Scientist: The target is a DUF2019 domain-containing protein from Aurantimonas: MTLVSEKNLGGMAVDELLAAYVALCLRQFDANEVEDSRRYNATFPIVMAIETELESRAGDQRRALMGLFDHPNIQVRPQAARACRSVAPVAAAALLEEIRASQRFPQAADAGMWLRGARRDAAKRKH

The starting nanobody, numbered sequentially along its chain, is: QVQLAETGGGLVQPGGARTLSCAASESISSFEFMGWYRQAPGKPRELVAEIDSDGSTKYGDSLKGRFTISRDNAANTVNLQMNNLAPEDTALYYCNAIYKGGFYRDIYWGQGTQVTVSS

Folding the sequences together gives this model.
């Protein structure tokens, strides 16, 4: 993934970036359903590119991903919450706790790891 | 792209022991957490063990102290030692990992290795 698709992402409206983000999360969901970790893992560079593009826009448009916190698909919600950790930390953590408690695999495991990482990062700053 | 490869599965008799290894395509020092999960047919996937970059460990409640996770920096693996195996431990065992800090925090999963404990 050495392609600089910034021209493509940079020219997209926020709503188009959100739609692309959802499509990638749904691809992750489908990959999990067929136990294809290679296909699941391959989405990460593109997901990060969209988050980086949203971050670069005025006012840090990662906030727009909060609109996905009530999406019906269980893969979309925790990914959006992860992406919003710095811009909406309380809401993101609350959603991740809900996903962790749901015991839906693998999303509950992912949420648990993200929450543990966040708590560890906070502890390191205090000490 | 990170690749995780589990090895060490297979058939084992009740009361037996087995070590699973998870090899990563890059240095395991890059990860904040690595862990093992398992999924038996018809059941949800559950935490078996996880280890953080400082060596702290966490285990699933149902393991009763029979399993140990460790890092082997020389072999670049995270290993799961399983003792006193019982038929209820039969499952597909998955390794996962998440990067240290930084901007990119998605979780990588391996394809799994089957452990079968004969009844």
């Amino acid at each position: 993934m050495t392609l600089v698709s910034e021209k493509n992402l940079g020219g997209m409206a926020v709503d188009e970036l959100l739609a692309a983000y959802v499509a990638l999360c749904l691809r992750q969901f489908d990959a999990n359903e067929v136990e294809d970790s290679r296909r699941y893992n391959a989405t990460f560079p593109i997901v990060m590119a969209i988050e980086t593009e949203l971050e670069s826009r005025a006012g840090d448009q990662r906030r727009a991903l909060m609109g996905l916190f009530d999406h019906p698909n269980i893969q979309v919600r925790p990914q959006a919450a992860r992406a919003c950790r710095s811009v909406a930390p309380v809401a993101a953590a609350a959603l991740l706790e809900e996903i962790r408690a749901s015991q839906r695999f693998p999303q509950a495991a992912d949420a648990g790891m993200w929450l543990r990482g966040a708590r560890r990062d906070a502890a390191k700053r205090k000490h | 792209q990170v690749q995780l490869a589990e090895t060490g599965g297979g058939l084992v008799q009740p009361g037996g022991a087995r070590t699973l290894s998870c090899a990563a395509s890059e240095s395991i020092s890059s990860f904040e957490f690595m862990g093992w999960y398992r999924q038996a047919p018809g059941k949800p996937r559950e935490l078996v063990a996880e280890i953080d970059s400082d060596g702290s460990t966490k285990y699933g409640d149902s393991l009763k102290g029979r399993f140990t996770i460790s890092r082997d920096n020389a072999a670049n693996t995270v290993n799961l030692q399983m003792n006193n195996l019982a038929p209820e431990d039969t499952a597909l065992y998955y390794c996962n990992a998440i990067y240290k800090g930084g901007f990119y925090r998605d979780i990588y999963w391996g394809q799994g290795t089957q452990v079968t404990v004969s009844s």

Every structure and effect here is a computed prediction, not a measurement.

In the first trial, would Y108S be a step backward for this binder?

Colleague: Yes, a large one in the prediction. Tyr108, in the binder's CDR3 loop, rests against target Asn41 and Phe44. With serine, no reliable binding arrangement emerges, perhaps because so small a side chain cannot cover that surface.

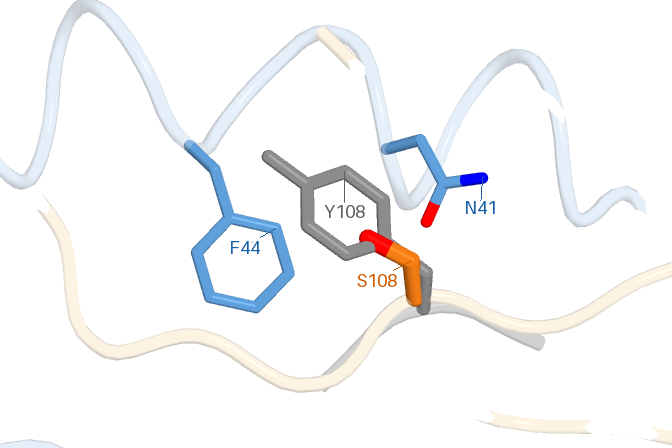
Y108S beside target Asn41 and Phe44, with the old side chain gray, the new one orange and target residues blue. The close-ups each come from a single predicted structure, whose polar contacts are dashed; the description keeps to bonds found in a majority of the models.

Scientist: Is the interaction likely to be reinforced by D106N?

Colleague: Yes, likely reinforced, and it becomes the running best. CDR3's Asp106 touches target Phe44 and forms a salt bridge with Arg82. Asparagine gives up the bridge but touches both target Phe44 and Met48, while binder Tyr104 gains a hydrogen bond to target Thr52. A neutral amide may suit those nonpolar neighbors better than a charge.

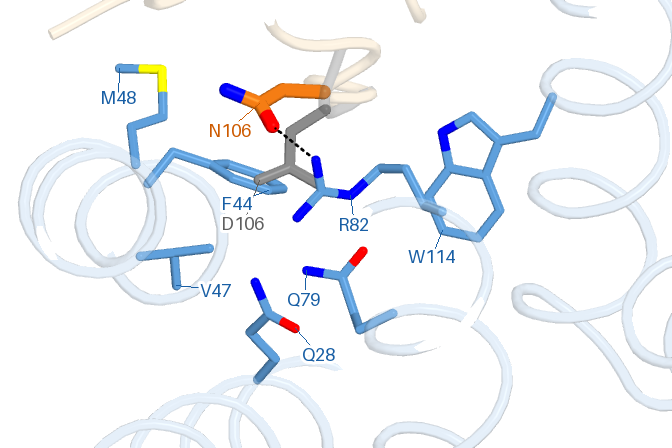
D106N near target Phe44, Met48 and Arg82.

Scientist: How would you classify the effect of I107K on binding?

Colleague: Sharply decreased, as modelled. CDR3's Ile107 nestles against target Asp110, Met113 and Trp114, whereas the lysine variant cannot be placed with confidence. Burying a charge there is probably costly, even with an aspartate nearby.

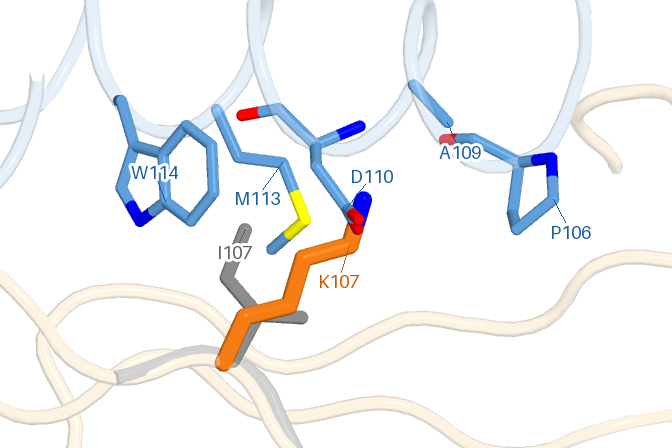
I107K, overlaid on the earlier pose, near target Asp110, Met113 and Trp114.

Scientist: Is the S29D variant predicted to bind more strongly?

Colleague: No, it appears comparable, so Ser29 stays. Neither side chain at this CDR1 position keeps a steady contact with the target, which may be why the added charge matters little.

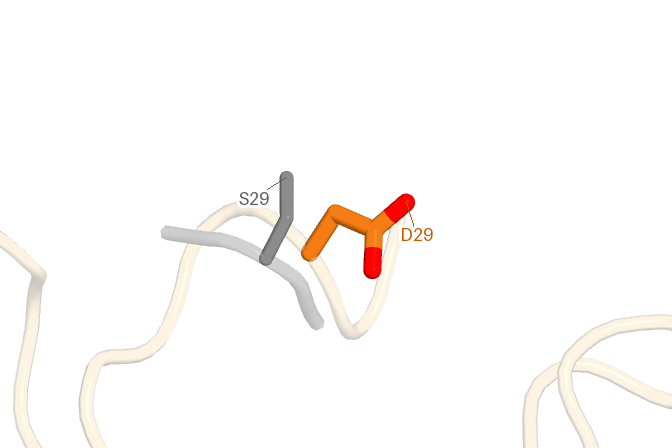
S29D, with no target residue close enough to draw.

Scientist: Would R105V set the binder back?

Colleague: Yes, predicted binding worsens. CDR3's Arg105 touches target Arg85 and Gly117 and forms a salt bridge with Asp121. Valine retains the Arg85 contact and a backbone hydrogen bond to target Trp114, but loses Gly117 and the bridge, suggesting that length and charge matter. Binder Tyr104 also loses its bond to target Thr52.

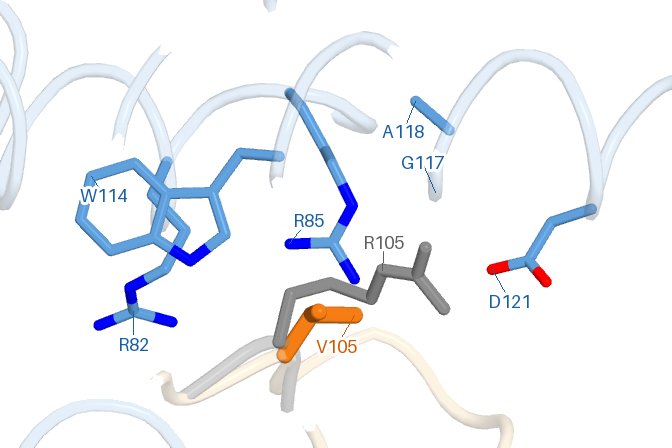
R105V near target Arg85, Trp114, Gly117 and Asp121.

Scientist: Is I107Y likely to strengthen the interaction?

Colleague: No, likely to undermine it badly. Tyrosine hydrogen-bonds to target Tyr40 and Asp110 and reaches Phe44, but leaves Met113. Binder Tyr104 loses its bond to target Thr52, and binder Gln111 its packing against target Ser37. The new bonds apparently cannot replace isoleucine's fit.

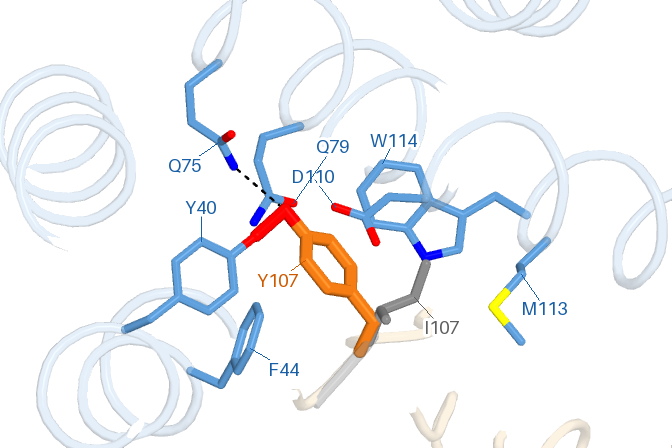
I107Y among target Tyr40, Phe44, Asp110, Met113 and Trp114.

Scientist: With N96V, is binding increased, decreased or unchanged?

Colleague: Increased in the prediction, so it joins D106N in the running best. Both side chains at this CDR3 position touch target Met113, but with valine, binder Tyr37 and Trp109 also close onto that methionine. This nonpolar cluster seems to outweigh the losses: binder Tyr104 leaves target Met48 and Thr52, and Trp109 drops its backbone bond to target Ser37.

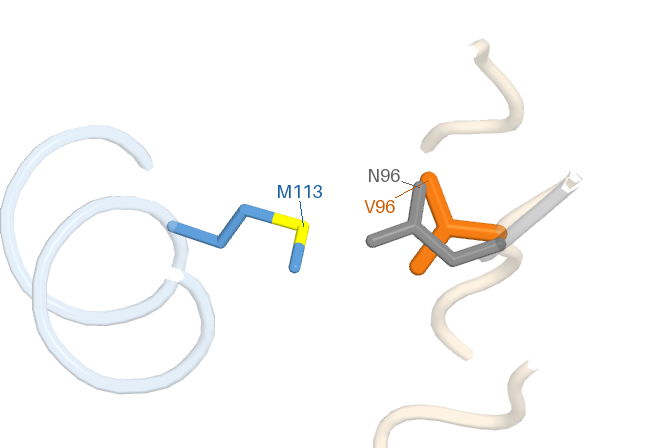
N96V beside target Met113.

Scientist: Is the Y108I variant expected to bind more tightly?

Colleague: No, it appears to bind more weakly. Where tyrosine lies against target Asn41 and Phe44, isoleucine only grazes Asn41. Binder Asn106 also loses target Met48, and binder Gln111 its backbone bond to target Ser37. Nonpolar character alone seems insufficient here.

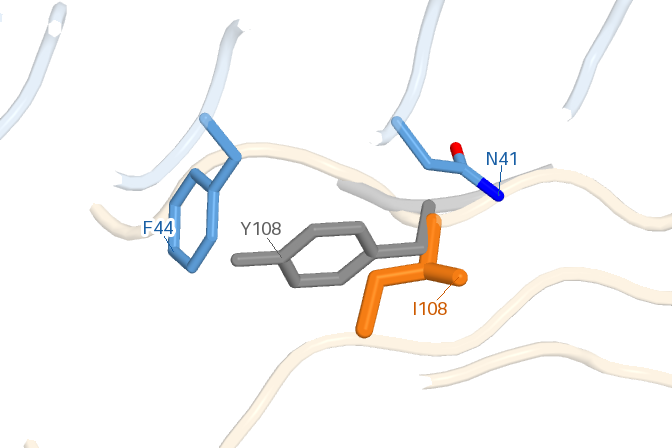
Y108I beside target Asn41 and Phe44.

Scientist: Would E50Q be a step backward?

Colleague: Yes, modelled binding falls steeply. CDR2's Glu50 forms a salt bridge with target Arg116, which glutamine reduces to a neutral hydrogen bond. The side chains are similar in size, so charge is the likely cause. Binder Trp109 regains its backbone bond to target Ser37 without rescuing the design.

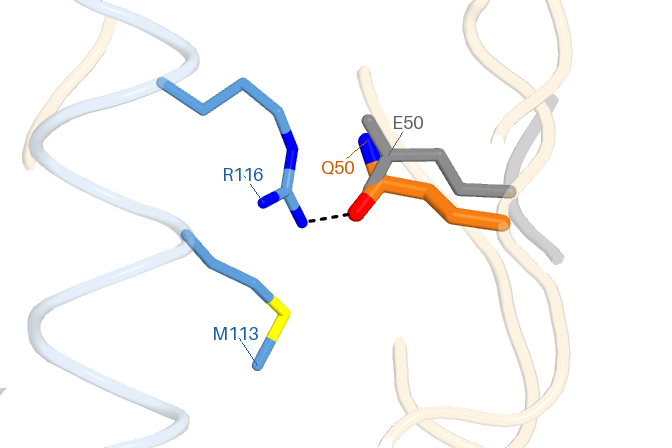
E50Q near target Met113 and Arg116.

Scientist: Is F103Y likely to reinforce the interaction?

Colleague: No, likely to leave it as is, and it isn't kept. CDR3's Phe103 lies against target Gly117, Ala118 and Asp121, while tyrosine just brushes Asp121. Losing that packing so cheaply suggests the ring contributes little overall.

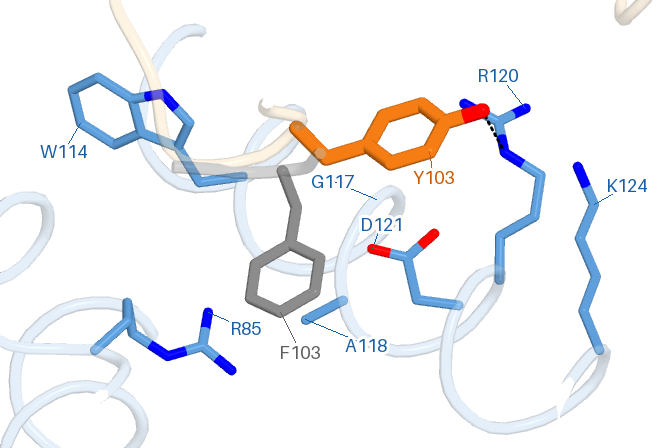
F103Y near target Gly117, Ala118 and Asp121.

Scientist: How would you classify V96M?

Colleague: Predicted binding is greatly decreased. Methionine still touches target Met113, but binder Trp109 no longer does. New links from binder Glu32 to target Lys124 and binder Tyr104 to target Glu55 don't compensate. The longer side chain may crowd a cluster that compact valine completes.

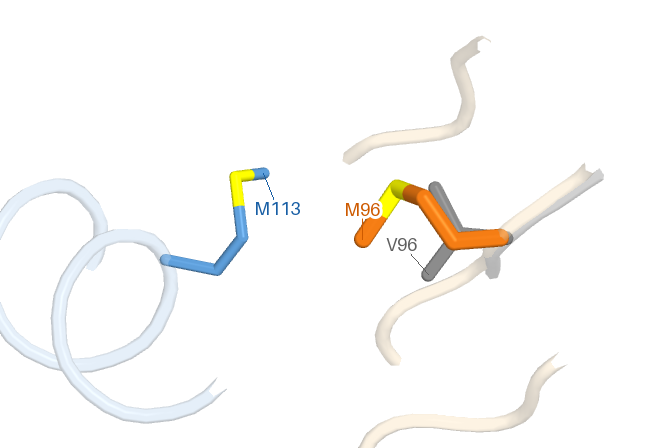
V96M beside target Met113.

Scientist: Is the F103G variant predicted to bind more strongly?

Colleague: Yes, it appears to, and the running best now includes it. The ring's contacts with target Gly117, Ala118 and Asp121 give way to a backbone hydrogen bond to target Arg85. Binder Lys100 gains a salt bridge with Asp121, and binder Arg105 gains hydrogen bonds to target Arg82 and the Gly117 backbone. Glycine's flexibility and small size may let the loop settle differently.

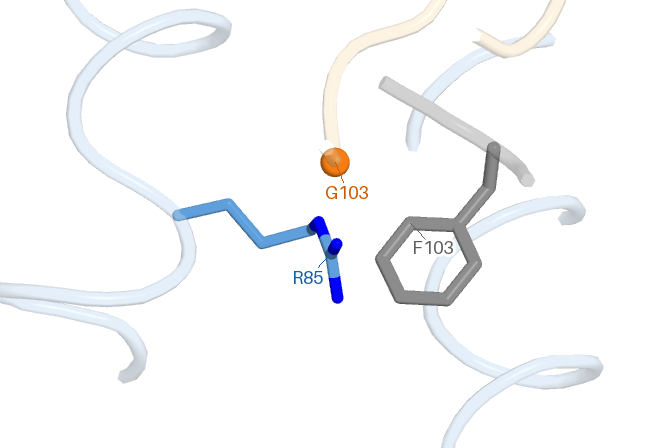
F103G near target Arg85, with the old binder overlaid on the new pose.

Scientist: Would K58Y cost the binder ground?

Colleague: Yes, computed binding worsens. CDR2's Lys58 only skims target Arg116, and tyrosine skims both Arg116 and Arg120. Binder Tyr37 gains a hydrogen bond to Arg116, but binder Gly103 and Arg105 lose their backbone bonds to target Arg85 and Arg82, respectively. The cost may therefore arise indirectly, in CDR3.

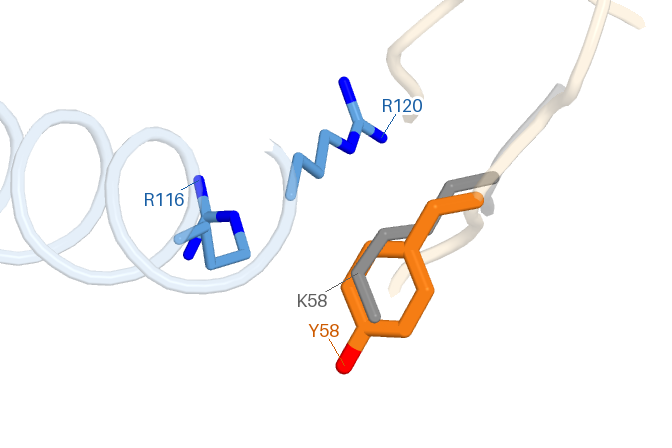
K58Y near target Arg116 and Arg120.

Scientist: With Gly103 in place, is R105V likely to reinforce the interaction?

Colleague: No, likely to undermine it severely. Valine keeps the backbone bond to target Arg82 and removes a like charge beside target Arg85. However, it loses arginine's salt bridge to target Asp121 and hydrogen bonds to Trp114 and Gly117, and binder Asn106 loses its bond to Arg82. The loop seems to depend more on arginine now.

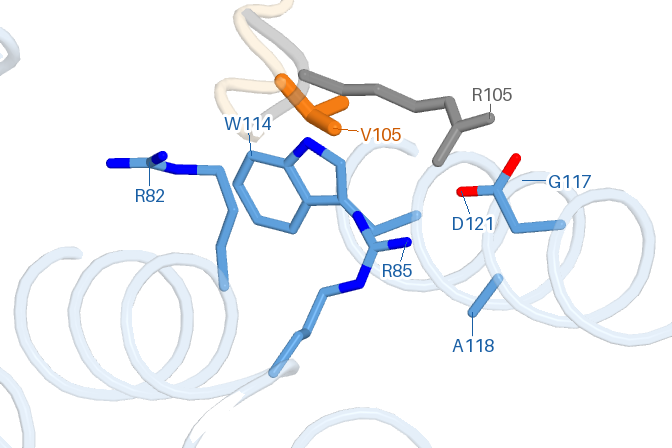
R105V among target Arg82, Arg85, Trp114, Gly117 and Asp121.

Scientist: Does Y108F leave binding increased, decreased or unchanged?

Colleague: Greatly decreased, by prediction. Phenylalanine lacks only the hydroxyl and still meets target Asn41 and Phe44. Binder Asn106 loses its hydrogen bond to target Arg82, but the contacts don't readily explain so large a drop.

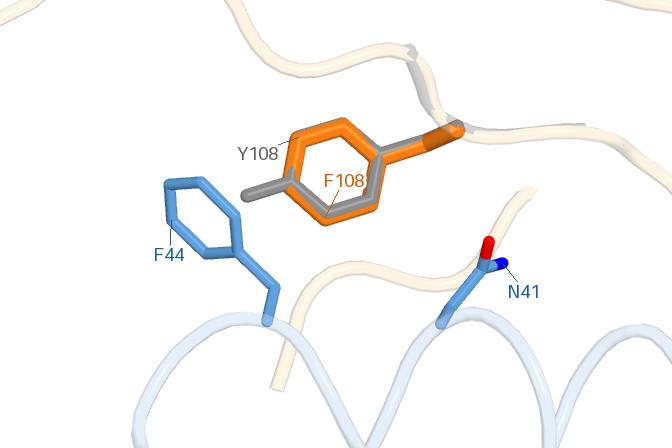
Y108F beside target Asn41 and Phe44.

Scientist: Is stronger binding predicted for Y108R?

Colleague: No, much weaker binding. Tyrosine's fit against target Asn41 and Phe44 gives way to an uncertain placement of the binder. A flexible, charged chain is probably a poor substitute on that surface.

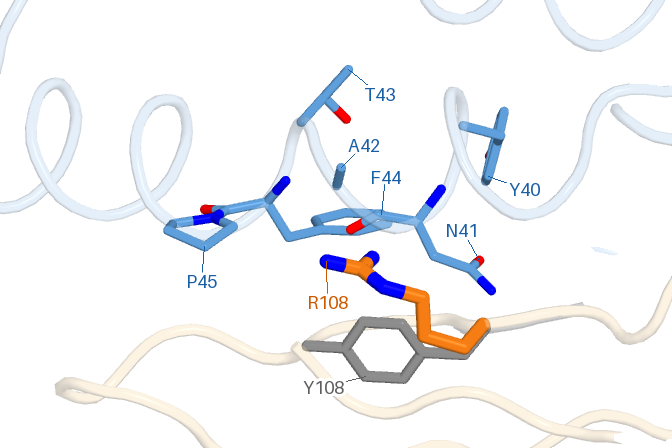
Y108R, overlaid on the earlier pose, near target Asn41 and Phe44.

Scientist: Would I107Y be a step backward from the current running best?

Colleague: Yes, a large predicted one. Isoleucine still sits against target Asp110, Met113 and Trp114, and this time the tyrosine variant finds no dependable arrangement. The ring is plausibly too bulky for the site.

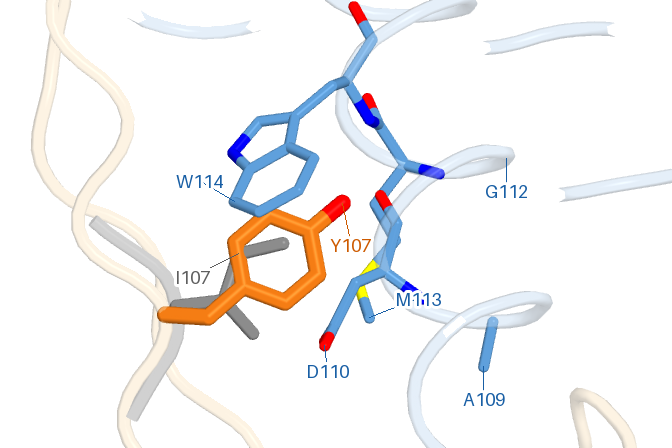
I107Y, overlaid on the earlier pose, near target Asp110, Met113 and Trp114.

Scientist: Which design is best overall?

Colleague: The one carrying the mutations N96V, F103G and D106N. It is predicted to bind far better than the start, with a confidently modelled interface: QVQLAETGGGLVQPGGARTLSCAASESISSFEFMGWYRQAPGKPRELVAEIDSDGSTKYGDSLKGRFTISRDNAANTVNLQMNNLAPEDTALYYCVAIYKGGGYRNIYWGQGTQVTVSS

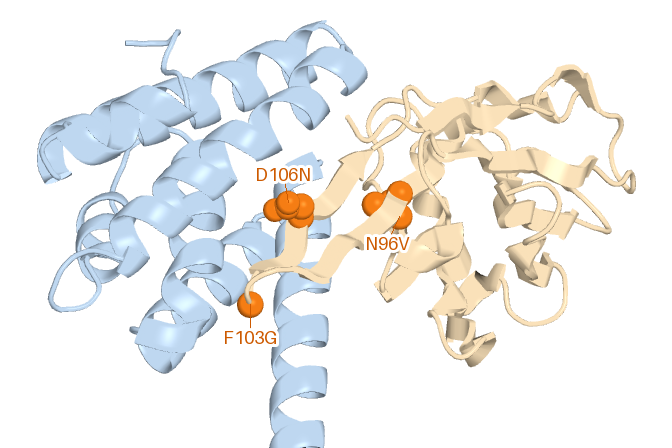
The final complex, with the target pale blue, the binder pale orange and side chains that differ from the start as orange spheres.

Scientist: What does this target want from a binder?

Colleague: The predictions favor closely fitted nonpolar packing around target Met113, supplied by binder Val96, Ile107, Tyr37 and Trp109. Compact valine beats asparagine and methionine at 96, and isoleucine beats lysine and tyrosine at 107. Beside target Phe44, they favor neutral Asn106 and Tyr108 on the binder, where even phenylalanine cannot replace the tyrosine.

They also favor complementary charges: binder Glu50 against target Arg116, and binder Arg105 against target Asp121. Glycine is preferred to a ring at binder position 103, probably because it lets the loop make polar contacts, and lysine to tyrosine at 58. The changes to avoid are those that neutralize these salt bridges, crowd the Met113 cluster or replace Tyr108, even when new hydrogen bonds appear in return.